Designing a minibinder against a Sel1 repeat-containing protein

A lone tryptophan stands out at this site on a Sel1 repeat-containing protein from Sphaerotilaceae. It shares a helix with a phenylalanine, leucines, a valine and several basic residues, next to an acidic loop. The structures and effects on binding described here may be plausible, but all are computed and none is measured.

The target sequence, which may be one domain of the protein, is: MRPWIALALSTLINLCCWPAAHAAEPVPAGESVAVLQGQADQGDRSARTRLARRYETGEGVPQDVGKAAQLYEQAAHLGDPDAQFALAAMFREGRGVEQDRLFSLVWLRKAATNGHPQARAMVGLPPLVPPPVPPAPAAAASR

The starting binder has 77 residues: DDDDEDLSDEQFERLMSDPHSLFEDLVEDPGMSAEFRQSFFLFKSLKNKYKAGKADDATKRLASILAKRMARILAAQ

This is the structural model for those sequences.
Amino acid sequence: MRPWIALALSTLINLCCWPAAHAAEPVPAGESVAVLQGQADQGDRSARTRLARRYETGEGVPQDVGKAAQLYEQAAHLGDPDAQFALAAMFREGRGVEQDRLFSLVWLRKAATNGHPQARAMVGLPPLVPPPVPPAPAAAASR
Amino acid sequence: DDDDEDLSDEQFERLMSDPHSLFEDLVEDPGMSAEFRQSFFLFKSLKNKYKAGKADDATKRLASILAKRMARILAAQ
Repeated sequence: MRPWIALALSTLINLCCWPAAHAAEPVPAGESVAVLQGQADQGDRSARTRLARRYETGEGVPQDVGKAAQLYEQAAHLGDPDAQFALAAMFREGRGVEQDRLFSLVWLRKAATNGHPQARAMVGLPPLVPPPVPPAPAAAASR
Repeated sequence: DDDDEDLSDEQFERLMSDPHSLFEDLVEDPGMSAEFRQSFFLFKSLKNKYKAGKADDATKRLASILAKRMARILAAQ
């Protein structure tokens, strides 16, 4: 067995997984797809992001990840950090778009620059609103 | 590494036709490394060749090398 494989795995695995918190974001019960579509058509970038989430999850419309990626891309170019973060994940996974590691990282950095708290944590930037108290680290599970 | 893959045609076209200046915003970030900025300046010369209709196989190969380099820098911060 070649020791280089063990070394390569230990140094590279740290970058693997996107946090799952984005994938399951709940949709407000009071918004219909028709209302979101109308607001997005009027240029509301936040409505476009919420509409994209409906297509990504299939809630209120049949799932269509290609359309979700298009809507996220439109909102991301308008500066919506939630859309920028979602689009970064879609490029990383090749969902609705051809996988593209560079554009995944570019959009992740854009989301962080625009204040997305999870994107900021992933690129090592401090939170914009300091956490209230960071008590003992979660060392109880190990050492 | 096994990453001898060149950019696909779609990836190359996306990289060369970025009309929103996404990378220029990153280059202006005070925390961005000088290595990333150098890679971006090389990339701009390739983009100019592409716009002039003078891009060839060497342009696509260098774009692939620069894309991998920029991705590594962004991943390492």

In the starting model, the binder's first helix lays Arg14 and Leu15 against target Phe103, while binder Ser8 and Gln11 hydrogen bond to the acidic loop at Glu98 and Gln99. The second helix brings Leu22, Phe23 and Leu26 to the surface around target Val106, with Leu22 also reaching Trp107. The fourth sets Met70, Ala71 and Leu74 along target Leu102, Leu105 and Val106. Each variant adds binder mutations to the reference, meaning the best design so far, and is compared with it.

1. L22H with D25W is expected to reduce affinity sharply. In the reference, binder Leu22 nestles among target Phe103, Val106, Trp107 and Lys110, and Asp25, a turn along the second helix, forms a salt bridge with Lys110. The variant cannot be placed reliably on the target, so its contacts are unknown. A polar ring in a greasy patch could be responsible, as could the exchange of a charge partner for a bulky indole. Neither mutation is kept.

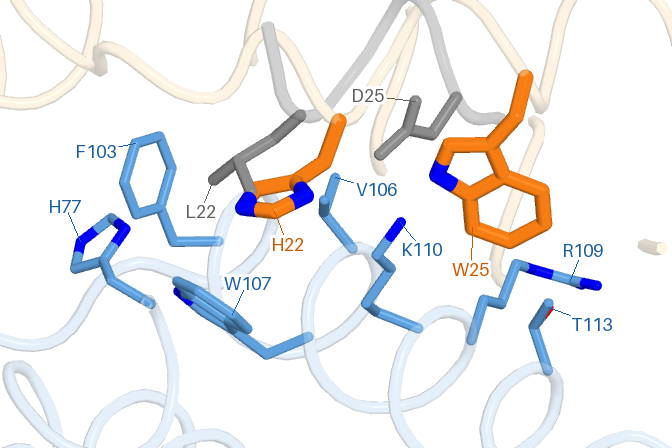
L22H and D25W near target Phe103, Val106, Trp107 and Lys110, with old side chains in gray, new ones in orange and target residues in blue. Throughout, dashed lines are the polar contacts of just the one model drawn; the text follows the consensus of the predictions, so the two can differ.

2. L26I with Q77K is predicted to be harmless, though no gain. Isoleucine touches target Val106 and Arg109 just as binder Leu26 does, suggesting that either hydrocarbon shape serves. At the binder's C-terminus, Gln77 only grazes target Arg109 and Val123, whereas lysine rests against Val123. The reference stays as it is.

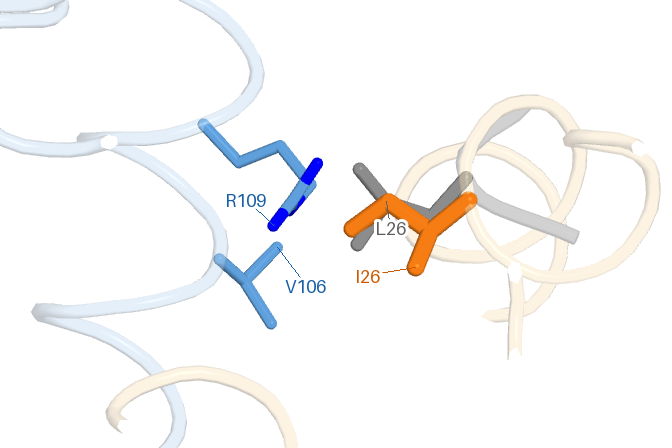
L26I beside target Val106 and Arg109.

3. For A71F, the prediction is a large loss of affinity. Binder Ala71, in the fourth helix, holds its methyl group against target Leu102, and with phenylalanine there the modelling finds no dependable arrangement of the complex. The likely reading is that the helices approach too closely to admit a ring, even one whose chemistry suits a leucine neighbour. Alanine stays.

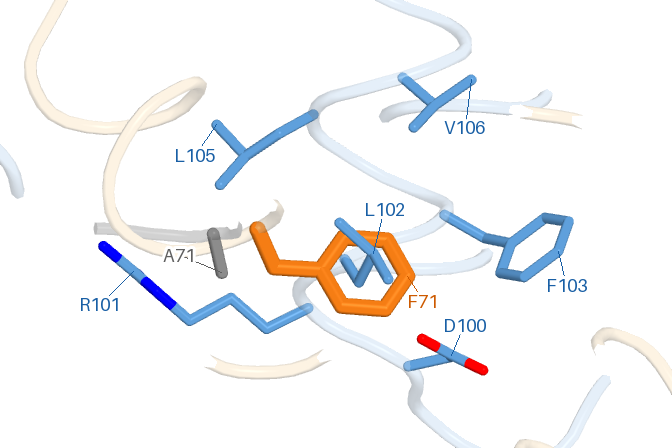
A71F near target Leu102, Leu105 and Val106, with the variant laid onto the reference pose.

4. L22V on its own is expected to leave affinity about the same. Valine keeps the contacts that binder Leu22 makes with target Val106 and Trp107, but no longer reaches Phe103 or Lys110. A smaller hydrophobic group appears sufficient in this patch. The reference keeps leucine.

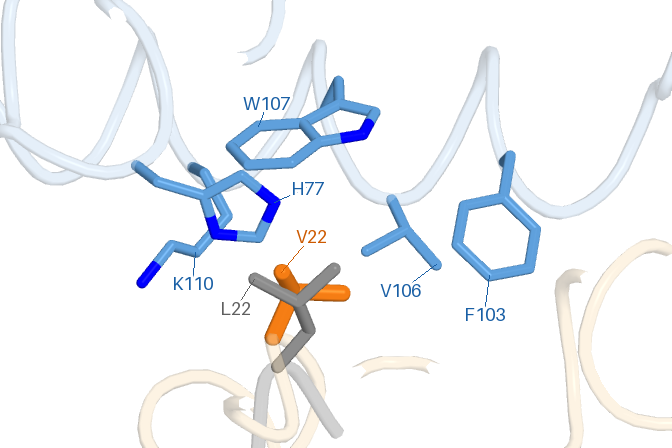
L22V among target Phe103, Val106, Trp107 and Lys110.

5. D18T is expected to enhance affinity. Binder Asp18, in the loop between the first two helices, has no consistent partner on the target, whereas threonine lies against Phe103. Elsewhere, binder Leu22 and Gln77 gain backbone hydrogen bonds to target Lys110 and Arg109 respectively, while binder Phe23 loses touch with Phe103. Threonine's methyl group probably suits the edge of an aromatic patch better than a carboxylate does, although the new hydrogen bonds may share the credit. This variant becomes the reference.

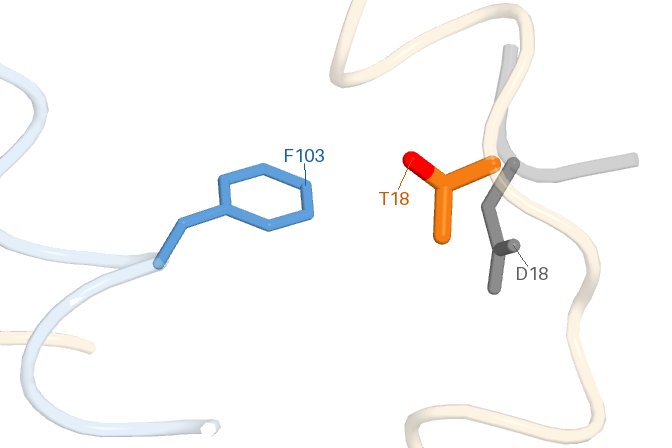
D18T next to target Phe103.

6. L26R is predicted to be harmful. Binder Leu26 spans target Val106 and Arg109, but arginine retains only the Arg109 contact, and the backbone hydrogen bonds gained with D18T disappear. Uncovering Val106 and bringing like charges together are both plausible costs. Since isoleucine is tolerated here, hydrophobic character seems to matter more than exact shape. The mutation is dropped.

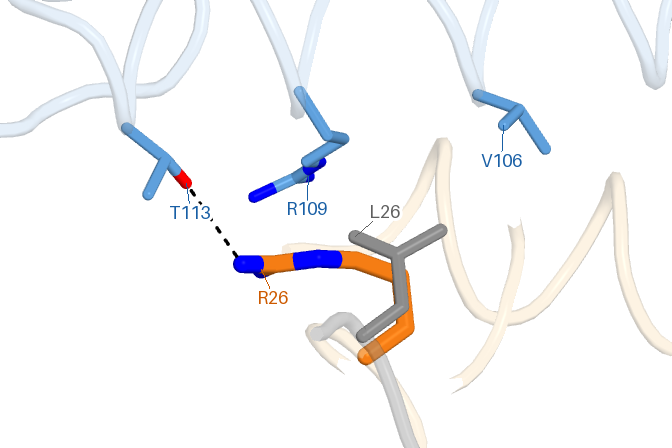
L26R near target Val106, Arg109 and Thr113.

7. Together, A71V and A75Y are expected to reduce affinity. Valine extends the reach of binder position 71 from target Leu102 to Arg101 and Leu105, while tyrosine only brushes Leu105, on which binder Ala75 sits. Binder Asp3 gains a salt bridge to target Arg101, but Leu74 leaves target Val106 and Gln77 loses its backbone hydrogen bond to Arg109. Added bulk may be nudging the fourth helix out of position, which would fit A71F, though either mutation could be the cause. Both alanines remain.

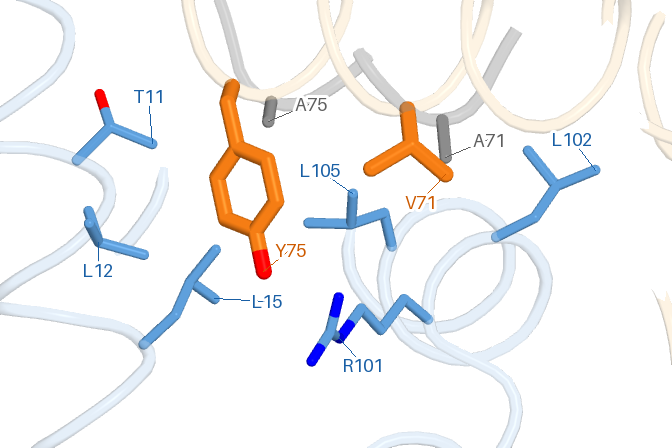
A71V and A75Y near target Arg101, Leu102 and Leu105.

8. Little change in affinity is predicted for R14Y with R72I. Binder Arg14 leans on target Phe91 and Phe103 and pairs with Asp100. Tyrosine keeps the aromatic contacts and trades the salt bridge for hydrogen bonds to target Glu73 and Trp107. Binder position 72 only skims target Arg101 with either side chain. Binder Pro19 and Phe23 pick up target His77 and Phe103 respectively, while Leu22 loses its backbone hydrogen bond and Ala75 its contact with Leu105. The gains and losses seem to balance, and the reference is unchanged.

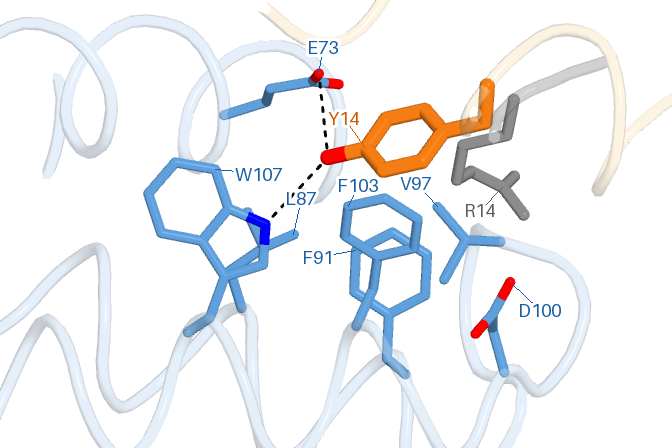
R14Y among target Glu73, Phe91, Asp100, Phe103 and Trp107.

9. A75E is predicted to be harmless, with no clear benefit. Glutamate preserves the contact of binder Ala75 with target Leu105 and adds a salt bridge to Arg101. An exposed ion pair may do little more than repay the cost of shedding water and ordering flexible side chains. It is not carried forward.

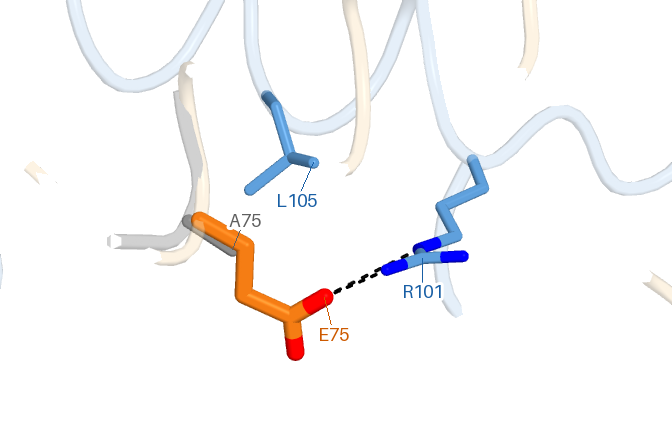
A75E beside target Arg101 and Leu105.

10. A steep fall in affinity is expected from L26P with L74E. In the reference, binder Leu26 and Leu74 both cover target Val106 and Arg109, and Leu74 also meets Leu105 and makes a backbone hydrogen bond to Arg109. No trustworthy model of the variant complex emerges. Proline may disrupt the second helix, and glutamate would put a charge on a largely nonpolar surface, but their effects cannot be separated. Both leucines stay.

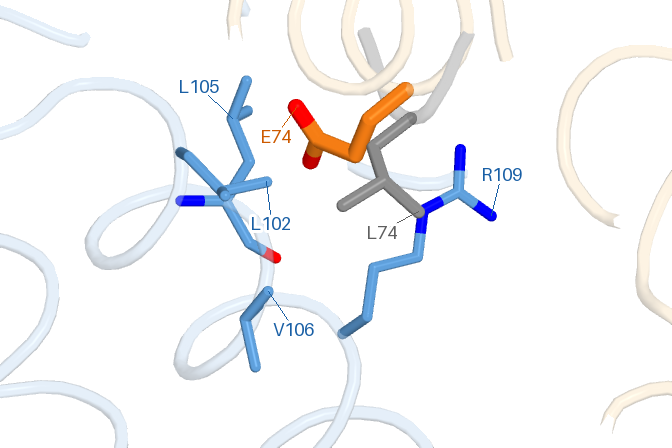
L74E near target Leu102, Leu105, Val106 and Arg109, with the variant laid onto the reference pose.

11. T18P with F23D is predicted to be very harmful. Proline still touches target Phe103, as binder Thr18 does. Aspartate gives up the contact of binder Phe23 with target Val106 and forms a salt bridge to Lys110. Binder Ser21 now meets target Trp107, while Leu22 loses Val106, Trp107 and its backbone hydrogen bond. The second helix appears to shift, with the new ion pair a poor substitute for hydrophobic cover, though proline may also distort the preceding loop. The pair is discarded.

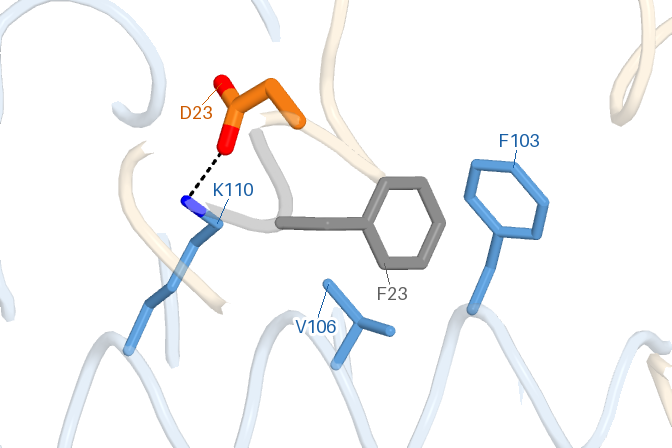
F23D near target Phe103, Val106 and Lys110.

12. F23Y with A75W is expected to reduce affinity greatly. Tyrosine still meets target Val106, and tryptophan still meets target Leu105. The only loss is between binder Leu15 and target Phe103, so the contacts do not explain the size of the effect. A poorly accommodated hydroxyl at 23 or excess bulk at 75 is possible. Neither mutation is adopted.

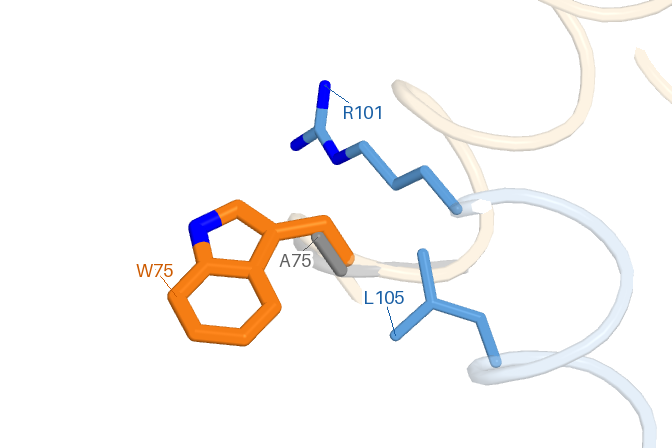
A75W beside target Arg101 and Leu105.

13. The combination of T18I and L74I is predicted to be harmful. Isoleucine at binder position 18 keeps the contact with target Phe103. At 74, it holds only Leu105, giving up Val106, Arg109 and the backbone hydrogen bond. Binder Leu22 also loses Phe103 and its hydrogen bond to Lys110, and Ala75 loses Leu105, although Asp25 gains target Thr113. The local losses suggest that leucine's reach matters at 74, but T18I may contribute. The reference stands.

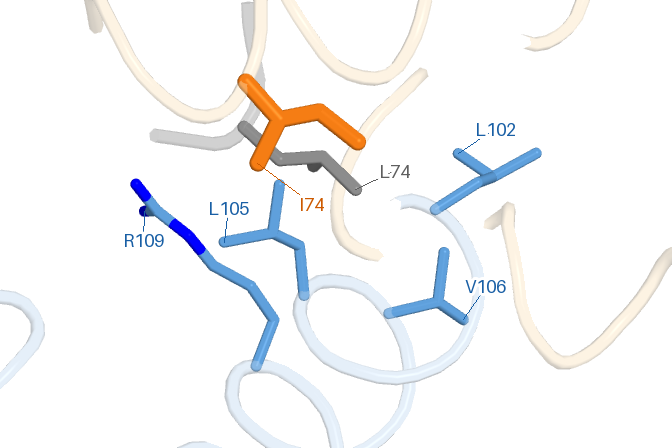
L74I near target Leu102, Leu105, Val106 and Arg109.

14. L22V with A63L is expected to enhance affinity. Compared with binder Leu22, valine lets go of target Phe103 and Val106 but keeps Trp107, Lys110 and the backbone hydrogen bond. Binder Phe23 regains Phe103 and Leu26 reaches Lys110, while Gln77 loses its hydrogen bond to Arg109. Binder position 63, in the fourth helix, has no lasting contact with the target as either alanine or leucine. The smaller valine may let its neighbours settle closer, or Leu63 may steady the binder's fold. L22V alone is neutral in the starting design and A63L is untested alone, so the credit stays with the pair. Both enter the reference.

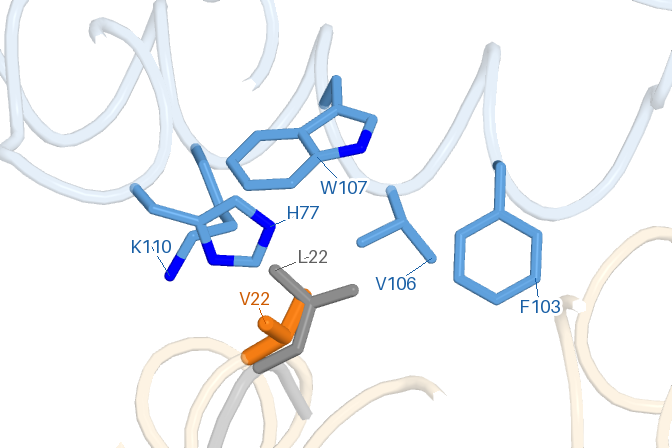
L22V among target Phe103, Val106, Trp107 and Lys110.

15. With E10A, affinity is expected to be essentially unchanged. Binder Glu10, in the first helix, lies against target Glu98 despite their like charges. Alanine removes that repulsion but hardly reaches Glu98, and binder Leu26 loses its contact with target Lys110. The repulsion may be mild at this edge of the site, or its relief may be offset by the lost contacts. Glu10 stays.

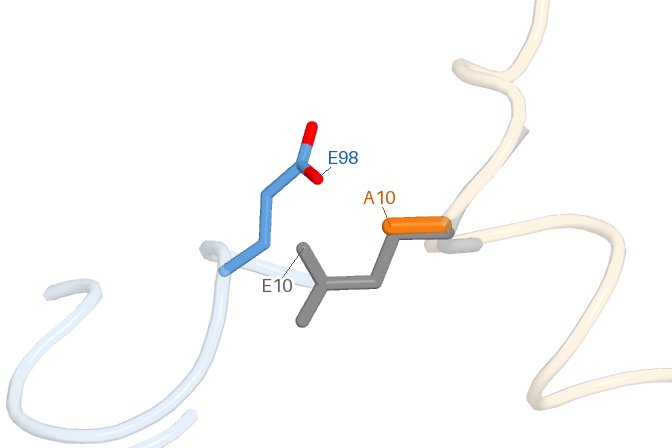
E10A next to target Glu98.

16. F23E with R72Q is predicted to be severely harmful. Binder Phe23 lies across target Leu102, Phe103 and Val106 in the reference, whereas binder Arg72 is at the fringe, just reaching target Arg101. The variant's placement is too uncertain to read contacts from. A carboxylate in the hydrophobic centre is the likelier cause, since position 72 accepts isoleucine in variant 8, but neither mutation is isolated. Both are left out.

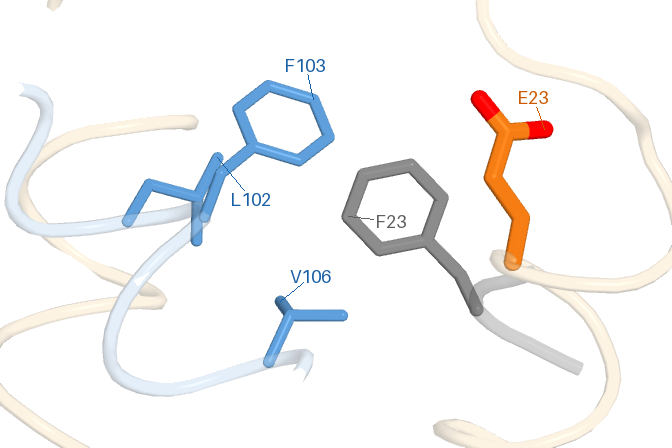
F23E near target Leu102, Phe103 and Val106, with the variant laid onto the reference pose.

The best design overall is variant 14, which carries D18T, L22V and A63L. It is predicted to bind far better than the start, and its interface is modelled with confidence. In that model, binder Arg14 pairs with target Glu73 rather than Asp100, and binder Asp3 pairs with target Arg101.

Its sequence is: DDDDEDLSDEQFERLMSTPHSVFEDLVEDPGMSAEFRQSFFLFKSLKNKYKAGKADDATKRLLSILAKRMARILAAQ

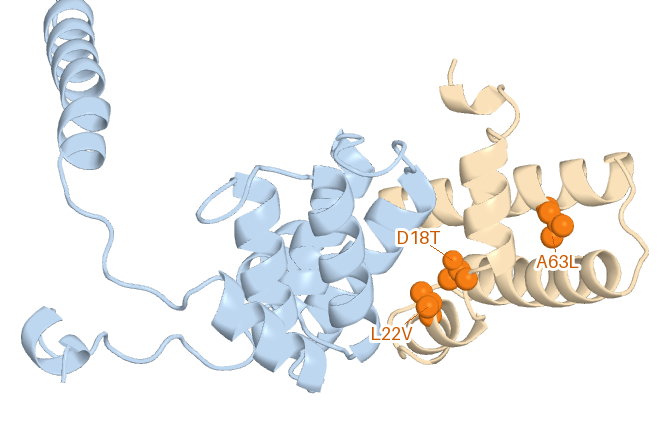
The whole final complex, with the target in pale blue, the binder in pale orange and the side chains that differ from the start as orange spheres.

For this target, the predictions favor close hydrophobic cover of Leu102, Phe103, Leu105, Val106 and Trp107. On the binder, that means leucine or valine at 22, phenylalanine at 23, leucine or isoleucine at 26, alanine at 71 and leucine at 74, supported by Leu15 and Met70. Threonine is preferred to aspartate at 18, beside target Phe103, and Leu63 is favored in combination with Val22. The evidence for 23 and 74 comes only from paired mutations, though every variant that alters either position is predicted to bind less well.

The polar rim looks more forgiving. The best design keeps binder Asp25 paired with target Lys110, but tyrosine is tolerated at binder position 14, and neither adding a salt bridge at 75 nor removing the like charge at 10 brings a predicted gain. The predictions argue most directly against a large ring at 71 and arginine at 26. With less certainty, they also disfavor charged or polar groups at 22, 23 and 74, large aromatics at 75, and proline within the second helix.